The target is a beta-hydroxyacyl-ACP dehydratase from Lentisphaerota, possibly a single domain of it.

Target sequence: MAGSLVLDSDFPGFRGHFPGNPILPGACLIEAAVQLISCGTGKALLLAEVERVKFFSPVKPGEEVKLDFNIEYLPDAISAKGTMMSGDRKICTMKLKMTAGCCAG

Starting minibinder: NPPLSAEEYYRLYNRSRVARIVFENVARKDFGVSPRRADAVMRLIRRKSPRLFERVMRVFGRLLRALFFGEGEVDVEDIKRELKEILREFFRSL

Co-folded model of the target and the binder:
Amino acid sequence: MAGSLVLDSDFPGFRGHFPGNPILPGACLIEAAVQLISCGTGKALLLAEVERVKFFSPVKPGEEVKLDFNIEYLPDAISAKGTMMSGDRKICTMKLKMTAGCCAG
Amino acid sequence: NPPLSAEEYYRLYNRSRVARIVFENVARKDFGVSPRRADAVMRLIRRKSPRLFERVMRVFGRLLRALFFGEGEVDVEDIKRELKEILREFFRSL
Repeated sequence: MAGSLVLDSDFPGFRGHFPGNPILPGACLIEAAVQLISCGTGKALLLAEVERVKFFSPVKPGEEVKLDFNIEYLPDAISAKGTMMSGDRKICTMKLKMTAGCCAG
Repeated sequence: NPPLSAEEYYRLYNRSRVARIVFENVARKDFGVSPRRADAVMRLIRRKSPRLFERVMRVFGRLLRALFFGEGEVDVEDIKRELKEILREFFRSL
């Protein structure tokens, strides 16, 4: 399951993070993963567990970030494991567990 | 890179659903604390044991720096393991 995103300097996630050095918060990267998996599975998913996250390099405004995740269907959840890259630069790796909500947006 | 106090990390912790989920996972899986009670347990640690609260926030500081500042490599399994040890000590002290 793959996707990409580009966030410009006016994206709210850069505000207050940080004067002179805008960096996308790691929480936004996790939310982007949840949204990718939700779209790819057609389910409204909620983050239930963070099993592993490694942040290697920050994301600056204007960078294209490519997401590549493998999913596994569990009895009560979806497990997703993957990486985010900007060109050949590794941004992060993560393994998440998500549960299906009853409310699709 | 100014150092942050435990109280400053706690403010970031309270702004981070991700960080709170990590604490909830450990509290539930290892100590039977319901997710609804996790915030109350954190507040109890802060009130009853400032030394353990500082250790909790120092452990979370690594995750919070990654989540808010984009710094460092963080393995959440290490965070969970360290939190489990602190929680074990806290509950034995009650």

All structures and outcomes here are computed predictions, not measurements.

## Step 1: Positions 1 and 73

What happens when the binder takes Asn1→Pro + Glu73→Gln?

Prediction: The modelled interface improves greatly, and this becomes the baseline. Position 1, in a loop, makes no stable contact either way. On the binder's strand, Gln73 rests against target Phe56 as glutamate did and adds a hydrogen bond to its backbone, while binder Val74 gains a backbone bond to target Phe55. Better strand pairing may be responsible, though neither replacement is tested alone.

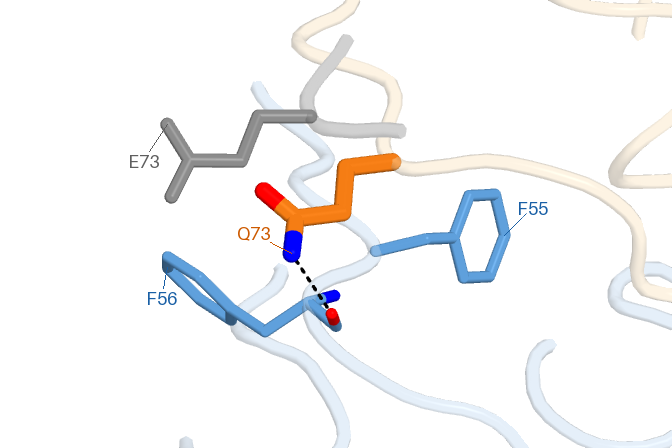
Glu73→Gln beside target Phe55 and Phe56, with the old side chain gray, the new orange and target residues blue. These views use one predicted model apiece and draw its polar contacts as dashes; the description keeps to bonds found in a majority of the models.

## Step 2: Positions 66 and 80

How does Ala66→Ile + Lys80→Glu fare?

Prediction: It ranks far worse. In helix 4, Ile66 keeps alanine's contacts with target Gly26 and Phe55, but binder Leu67 loses Phe55. In helix 5, Glu80 gives up lysine's hydrogen bonds to the backbone of target Val50 and Glu51. Either change could be costly.

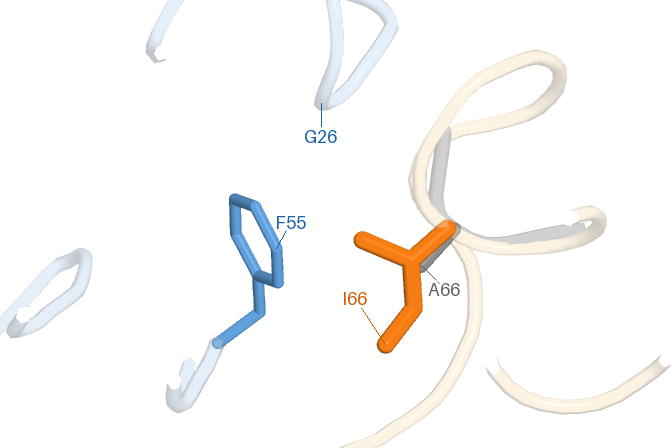
Ala66→Ile with target Gly26 and Phe55.

## Step 3: Position 73

What does removing a side chain through Gln73→Gly do?

Prediction: Binding is predicted to improve, and Gly73 joins the baseline. Glutamine's packing on target Phe56 goes, but glycine forms backbone-to-backbone hydrogen bonds with both Phe55 and Phe56. The small residue probably lets the two main chains fit together more closely.

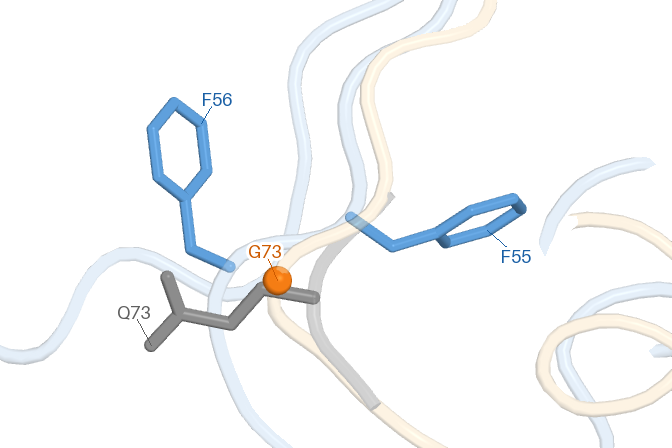
Gln73→Gly with target Phe55 and Phe56.

## Step 4: Position 66

And Ala66→Ile by itself?

Prediction: The modelled interface deteriorates sharply. Position 66 keeps its own contacts, yet binder Leu67 again loses target Phe55, and Gly73 loses both backbone bonds. The branched side chain seems to crowd out its neighbours, which could also account for step 2.

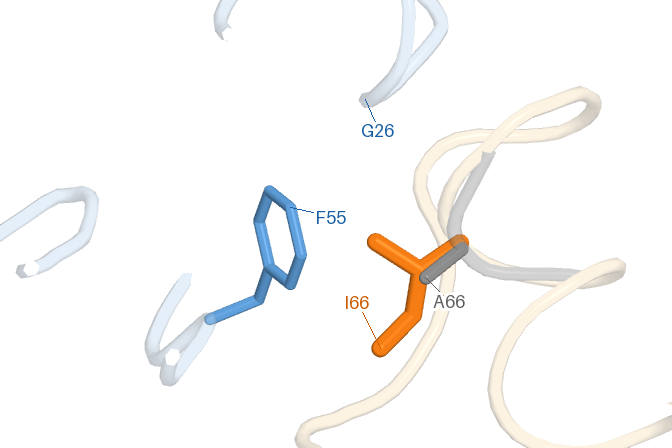
Ala66→Ile near target Gly26 and Phe55.

## Step 5: Positions 73 and 94

What follows from Gly73→Arg + Leu94→Gln?

Prediction: The pair is predicted to be tolerated, and the baseline stays. Arg73 exchanges glycine's backbone bonds for packing on target Phe56, which may compensate. Position 94, in the terminal loop, has no lasting target contact before or after.

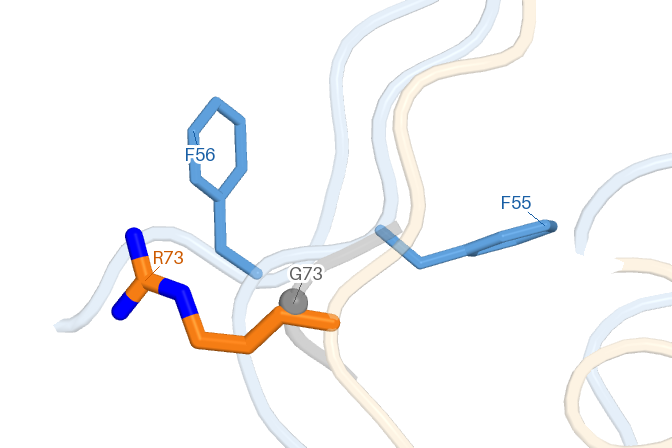
Gly73→Arg with target Phe55 and Phe56.

## Step 6: Positions 60 and 80

Where do two methionines, Phe60→Met + Lys80→Met, leave the design?

Prediction: It comes out ahead, and both are carried forward. Position 60, in helix 4, stays off the interface. Met80 only grazes target Val50 and Glu51, whose backbone lysine had bonded. Those bonds are evidently dispensable, but the contacts do not explain the gain or show which replacement supplies it.

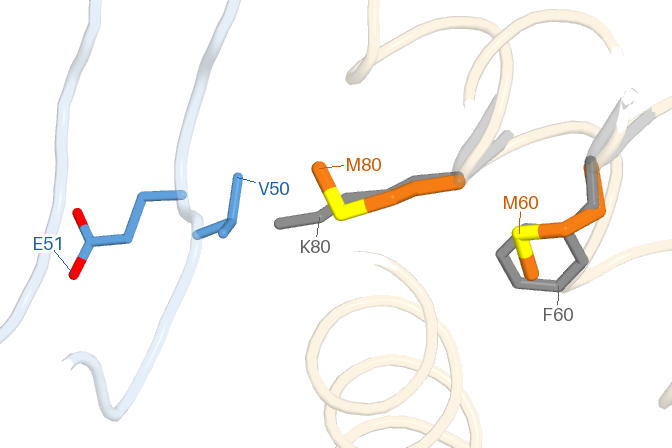
Lys80→Met and Phe60→Met, with target Val50 and Glu51.

## Step 7: Position 69

What if a ring gives way to an acid, with Phe69→Asp?

Prediction: The ranking hardly moves, so Phe69 stays. Aspartate, also at this helix 4 site, lies against target His17 and Phe18 as phenylalanine did. This loop contact apparently does not require an aromatic partner.

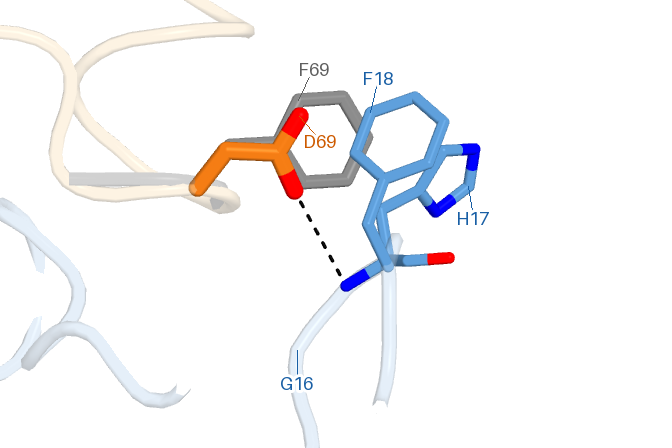
Phe69→Asp with target Gly16, His17 and Phe18.

## Step 8: Positions 23 and 79

Does Phe23→Trp + Ile79→Val matter?

Prediction: The design ranks level with the baseline, which is kept. These positions, in helices 2 and 5, have no steady hold on the target, and both remain hydrophobic.

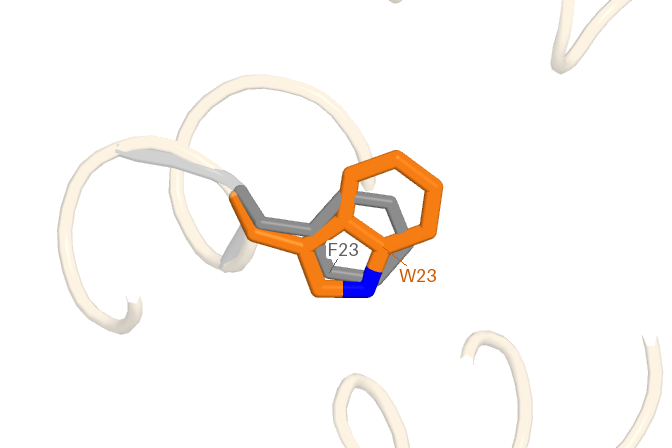
Phe23→Trp, with no target residue close enough to draw.

## Step 9: Position 59

What comes of trimming helix 4 with Val59→Ala?

Prediction: The replacement is predicted to be tolerated but is not adopted. Neither side chain engages the target, so the lost methyl groups probably matter little to the interface.

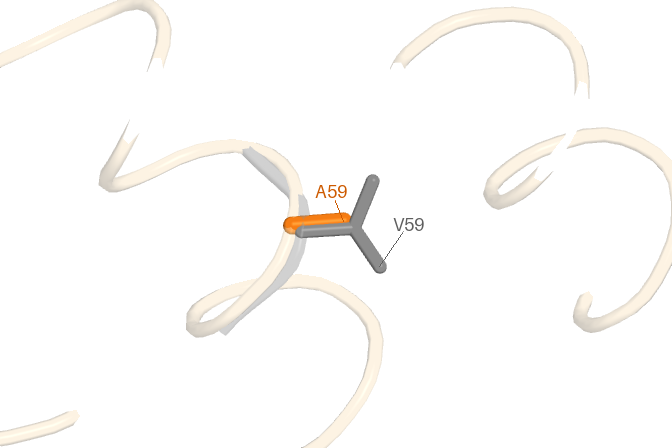
Val59→Ala, with no target residue in range.

## Step 10: Positions 29 and 77

How does the target receive Lys29→Tyr + Glu77→Lys?

Prediction: The pair is predicted to impair binding severely. In helix 2, Tyr29 gains packing and a hydrogen bond with target Glu49, where the baseline's lysine has no stable contact. In helix 5, however, Glu77 lay against target Arg52, and Lys77 now puts two positive charges together. Repulsion is the likelier cause.

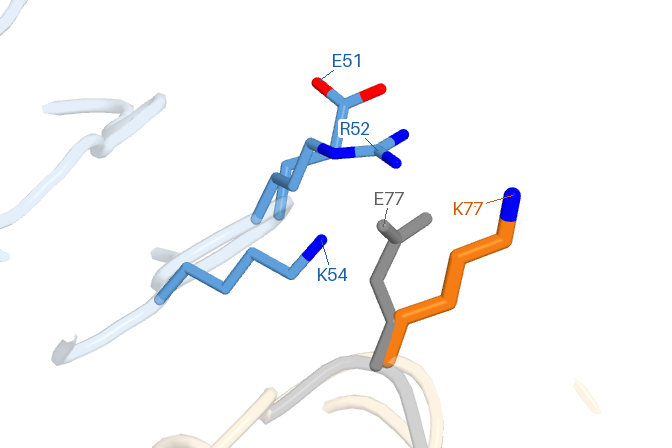
Glu77→Lys with target Glu51, Arg52 and Lys54.

## Step 11: Position 25

What does a positive charge from Asn25→Lys do in helix 2?

Prediction: The modelled interface is about as good as before, and Asn25 stays. Lysine preserves the packing on target Glu49 and the hydrogen bond to the Val50 backbone, and adds a salt bridge with Glu49. The cost of ordering and desolvating a long charged side chain may cancel that benefit.

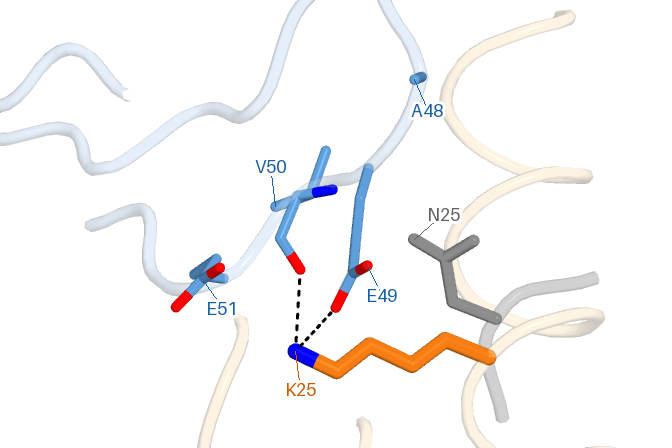
Asn25→Lys with target Ala48, Glu49, Val50 and Glu51.

## Step 12: Positions 86 and 94

What about Ile86→Val + Leu94→Gln?

Prediction: It ranks about the same, leaving the baseline in place. Neither the helix 5 site nor the chain's last residue makes a lasting target contact, before or after.

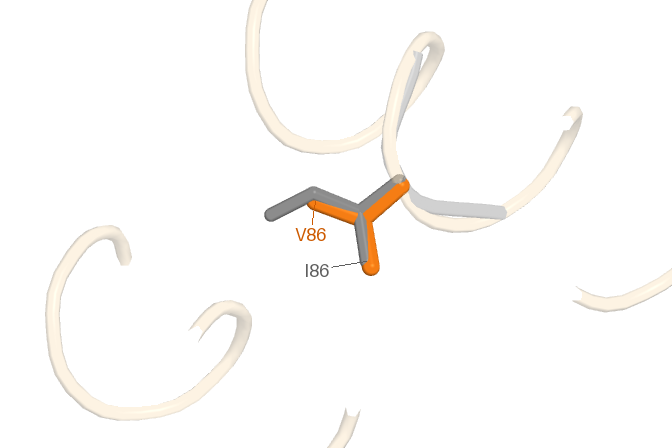
Ile86→Val, with no target residue near enough to show.

## Step 13: Positions 25 and 76

How do two hydrophobic replacements, Asn25→Ile + Val76→Phe, perform?

Prediction: They come out far behind. The side chain of Ile25 cannot hydrogen bond to the target Val50 backbone. Phe76, in helix 5, keeps valine's contacts with target Val53 and also reaches Val50 and Phe55, but binder Val22 and Val74 lose their packing on those same two residues. The ring may displace its neighbours, though the missing bond could contribute too.

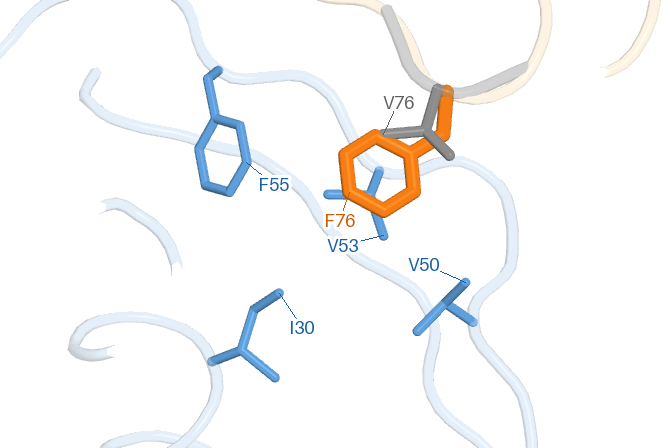
Val76→Phe with target Ile30, Val50, Val53 and Phe55.

## Step 14: Positions 25 and 73

What is the effect of Asn25→Gln + Gly73→Lys?

Prediction: The design ranks worse. Gln25 keeps asparagine's contacts and adds packing on target Val50, while Lys73 trades glycine's backbone bonds for contact with target Phe56. Binder Val22 and Val74 again slip off target Val50 and Phe55. Since arginine made the same trade at 73 without penalty, those lost bonds alone are an incomplete explanation.

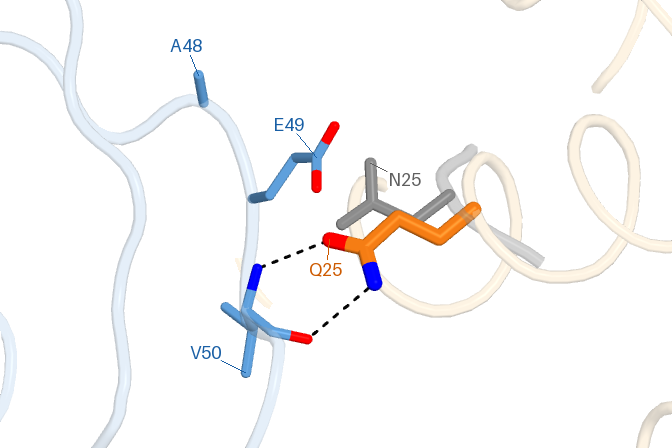
Asn25→Gln with target Ala48, Glu49 and Val50.

## Step 15: Positions 66 and 73

Where does Ala66→Val + Gly73→Ile land?

Prediction: The pair is predicted to be very damaging. Val66 retains alanine's contacts with target Gly26 and Phe55, and Ile73 leans on target Phe56 without glycine's backbone bonds. Branching at 66 is suspect after step 4, but the two effects cannot be separated.

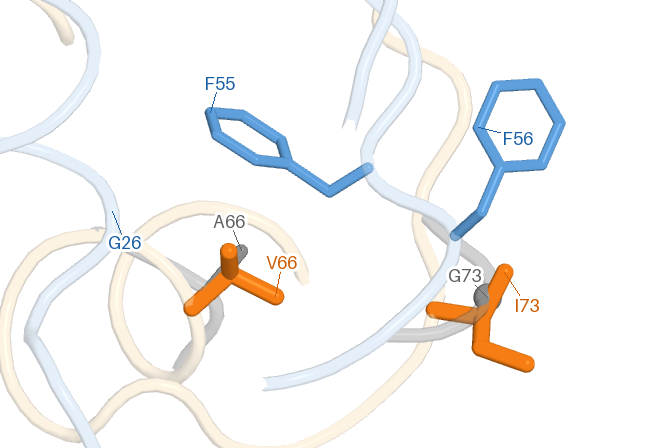
Ala66→Val and Gly73→Ile with target Gly26, Phe55 and Phe56.

## Step 16: Positions 73 and 94

What happens with Gly73→Glu + Leu94→Gln?

Prediction: The modelled interface deteriorates greatly. Glu73 forms a salt bridge with target Lys54 in place of the bonds to Phe55 and Phe56. Binder Val74 gains a backbone bond to target Val53, and helix 2 loses packing on target Glu49 and Val50, suggesting that the binder has slid along the strand. Gln94 makes no stable contact and was tolerated in earlier pairs, so glutamate is the probable cause.

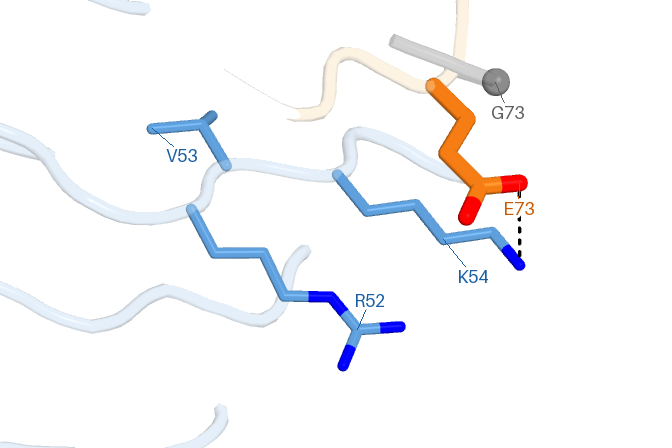
Gly73→Glu with target Arg52, Val53 and Lys54, the old binder laid onto the new pose.

## Step 17: Positions 72 and 74

How does the design respond to Gly72→Leu + Val74→Asn?

Prediction: It falls behind the baseline. In the loop before the binder's strand, Leu72 settles against target Phe55, Phe56 and Ser57, which glycine only brushed. Asn74, however, loses valine's packing and backbone bond with Phe55, and binder Asp75 loses its salt bridge with target Lys54. The new packing apparently cannot make up for a loosened strand.

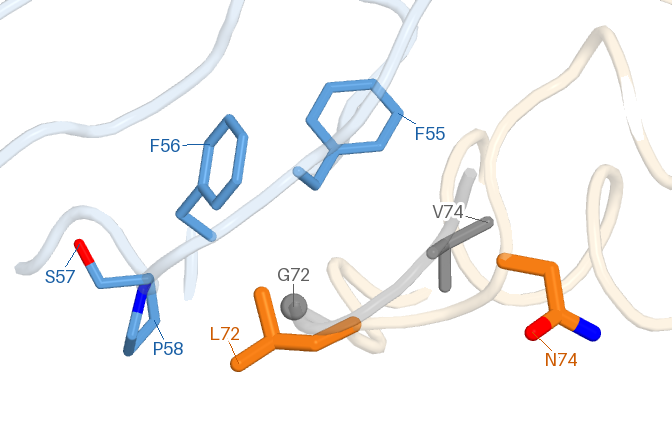
Gly72→Leu and Val74→Asn with target Phe55, Phe56, Ser57 and Pro58.

## Step 18: Position 77

What does Glu77→Lys do alone?

Prediction: It ranks far worse. Lysine again brings a positive charge next to target Arg52, where glutamate had rested, and no other contact changes. This supports repulsion as the explanation for step 10.

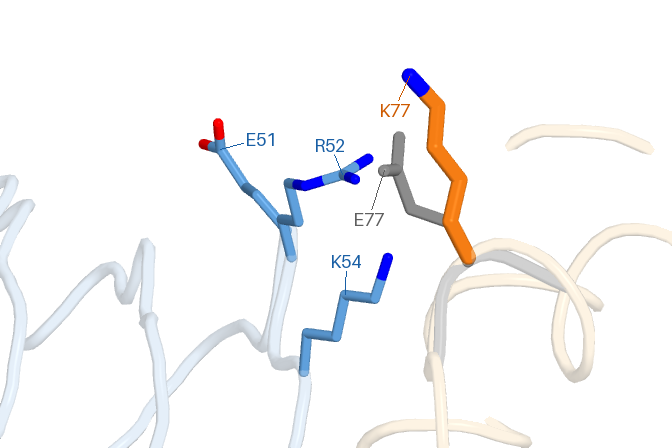
Glu77→Lys near target Glu51, Arg52 and Lys54.

## Step 19: Positions 74 and 77

How does Val74→Phe + Glu77→Gln compare?

Prediction: It is predicted to impair binding greatly. Phe74 touches target Val53 and Phe55 but loses valine's backbone bond to Phe55. Gln77 leaves target Arg52 and bonds to the Glu51 backbone, while binder Asp75 pairs with Arg52. Binder Asn25 and Ala66 also lose their hydrogen bonds. Added bulk, lost charge or both may have shifted the fit.

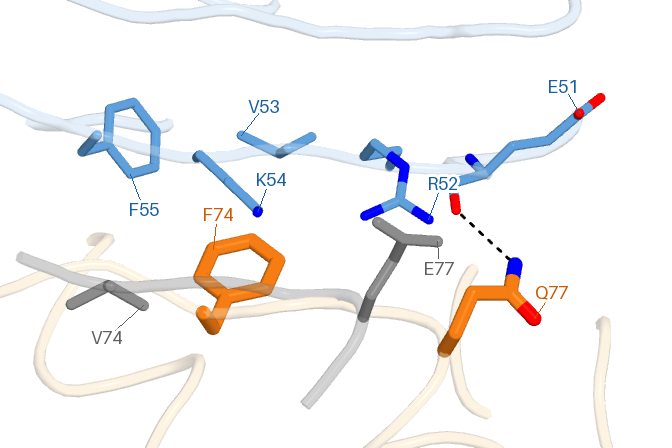
Val74→Phe and Glu77→Gln with target Glu51, Arg52, Val53, Lys54 and Phe55.

## What the predictions favor

The best design is the baseline from step 6, carrying Asn1→Pro + Phe60→Met + Glu73→Gly + Lys80→Met. It ranks far better than the start, and its interface is modelled with confidence.

Final sequence: PPPLSAEEYYRLYNRSRVARIVFENVARKDFGVSPRRADAVMRLIRRKSPRLFERVMRVMGRLLRALFFGEGGVDVEDIMRELKEILREFFRSL

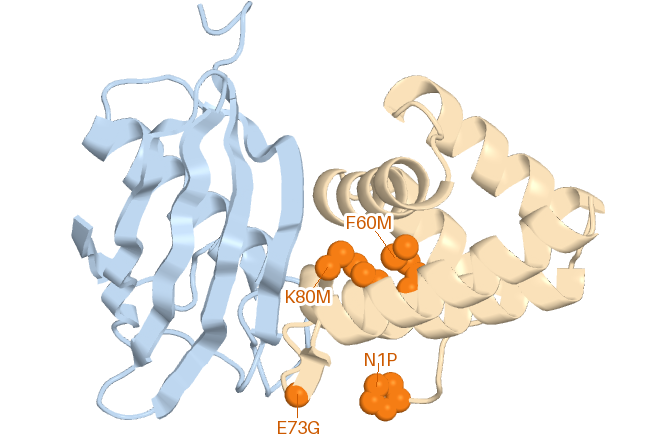
The final complex, target pale blue and binder pale orange, with side chains that differ from the start as orange spheres.

The predictions favor a binder whose residues 73 to 76 pair their backbone with target Val53, Phe55 and Phe56. Glycine suits 73, with arginine apparently tolerated, and compact valines suit 74 and 76. Acidic Asp75 and Glu77 complement target Lys54 and Arg52.

In helix 4, a small Ala66 beside Leu67 allows both to meet target Gly26 and Phe55, while position 69 accepts a ring or an acid. In helix 2, hydrophobic Val18, Ile21 and Val22 cover target Ile30, Leu47 and Val50. A hydrogen bond donor at 25 reaches the target Val50 backbone, and binder Arg28 pairs with target Glu49.

The clearest things to avoid are isoleucine at 66, lysine at 77 and probably glutamate at 73. Designs with phenylalanine at 74 or 76, or asparagine at 74, also rank worse, though each carries a second replacement. Extra contacts offer little predicted benefit when they disturb the backbone pairing or the packing around target Phe55.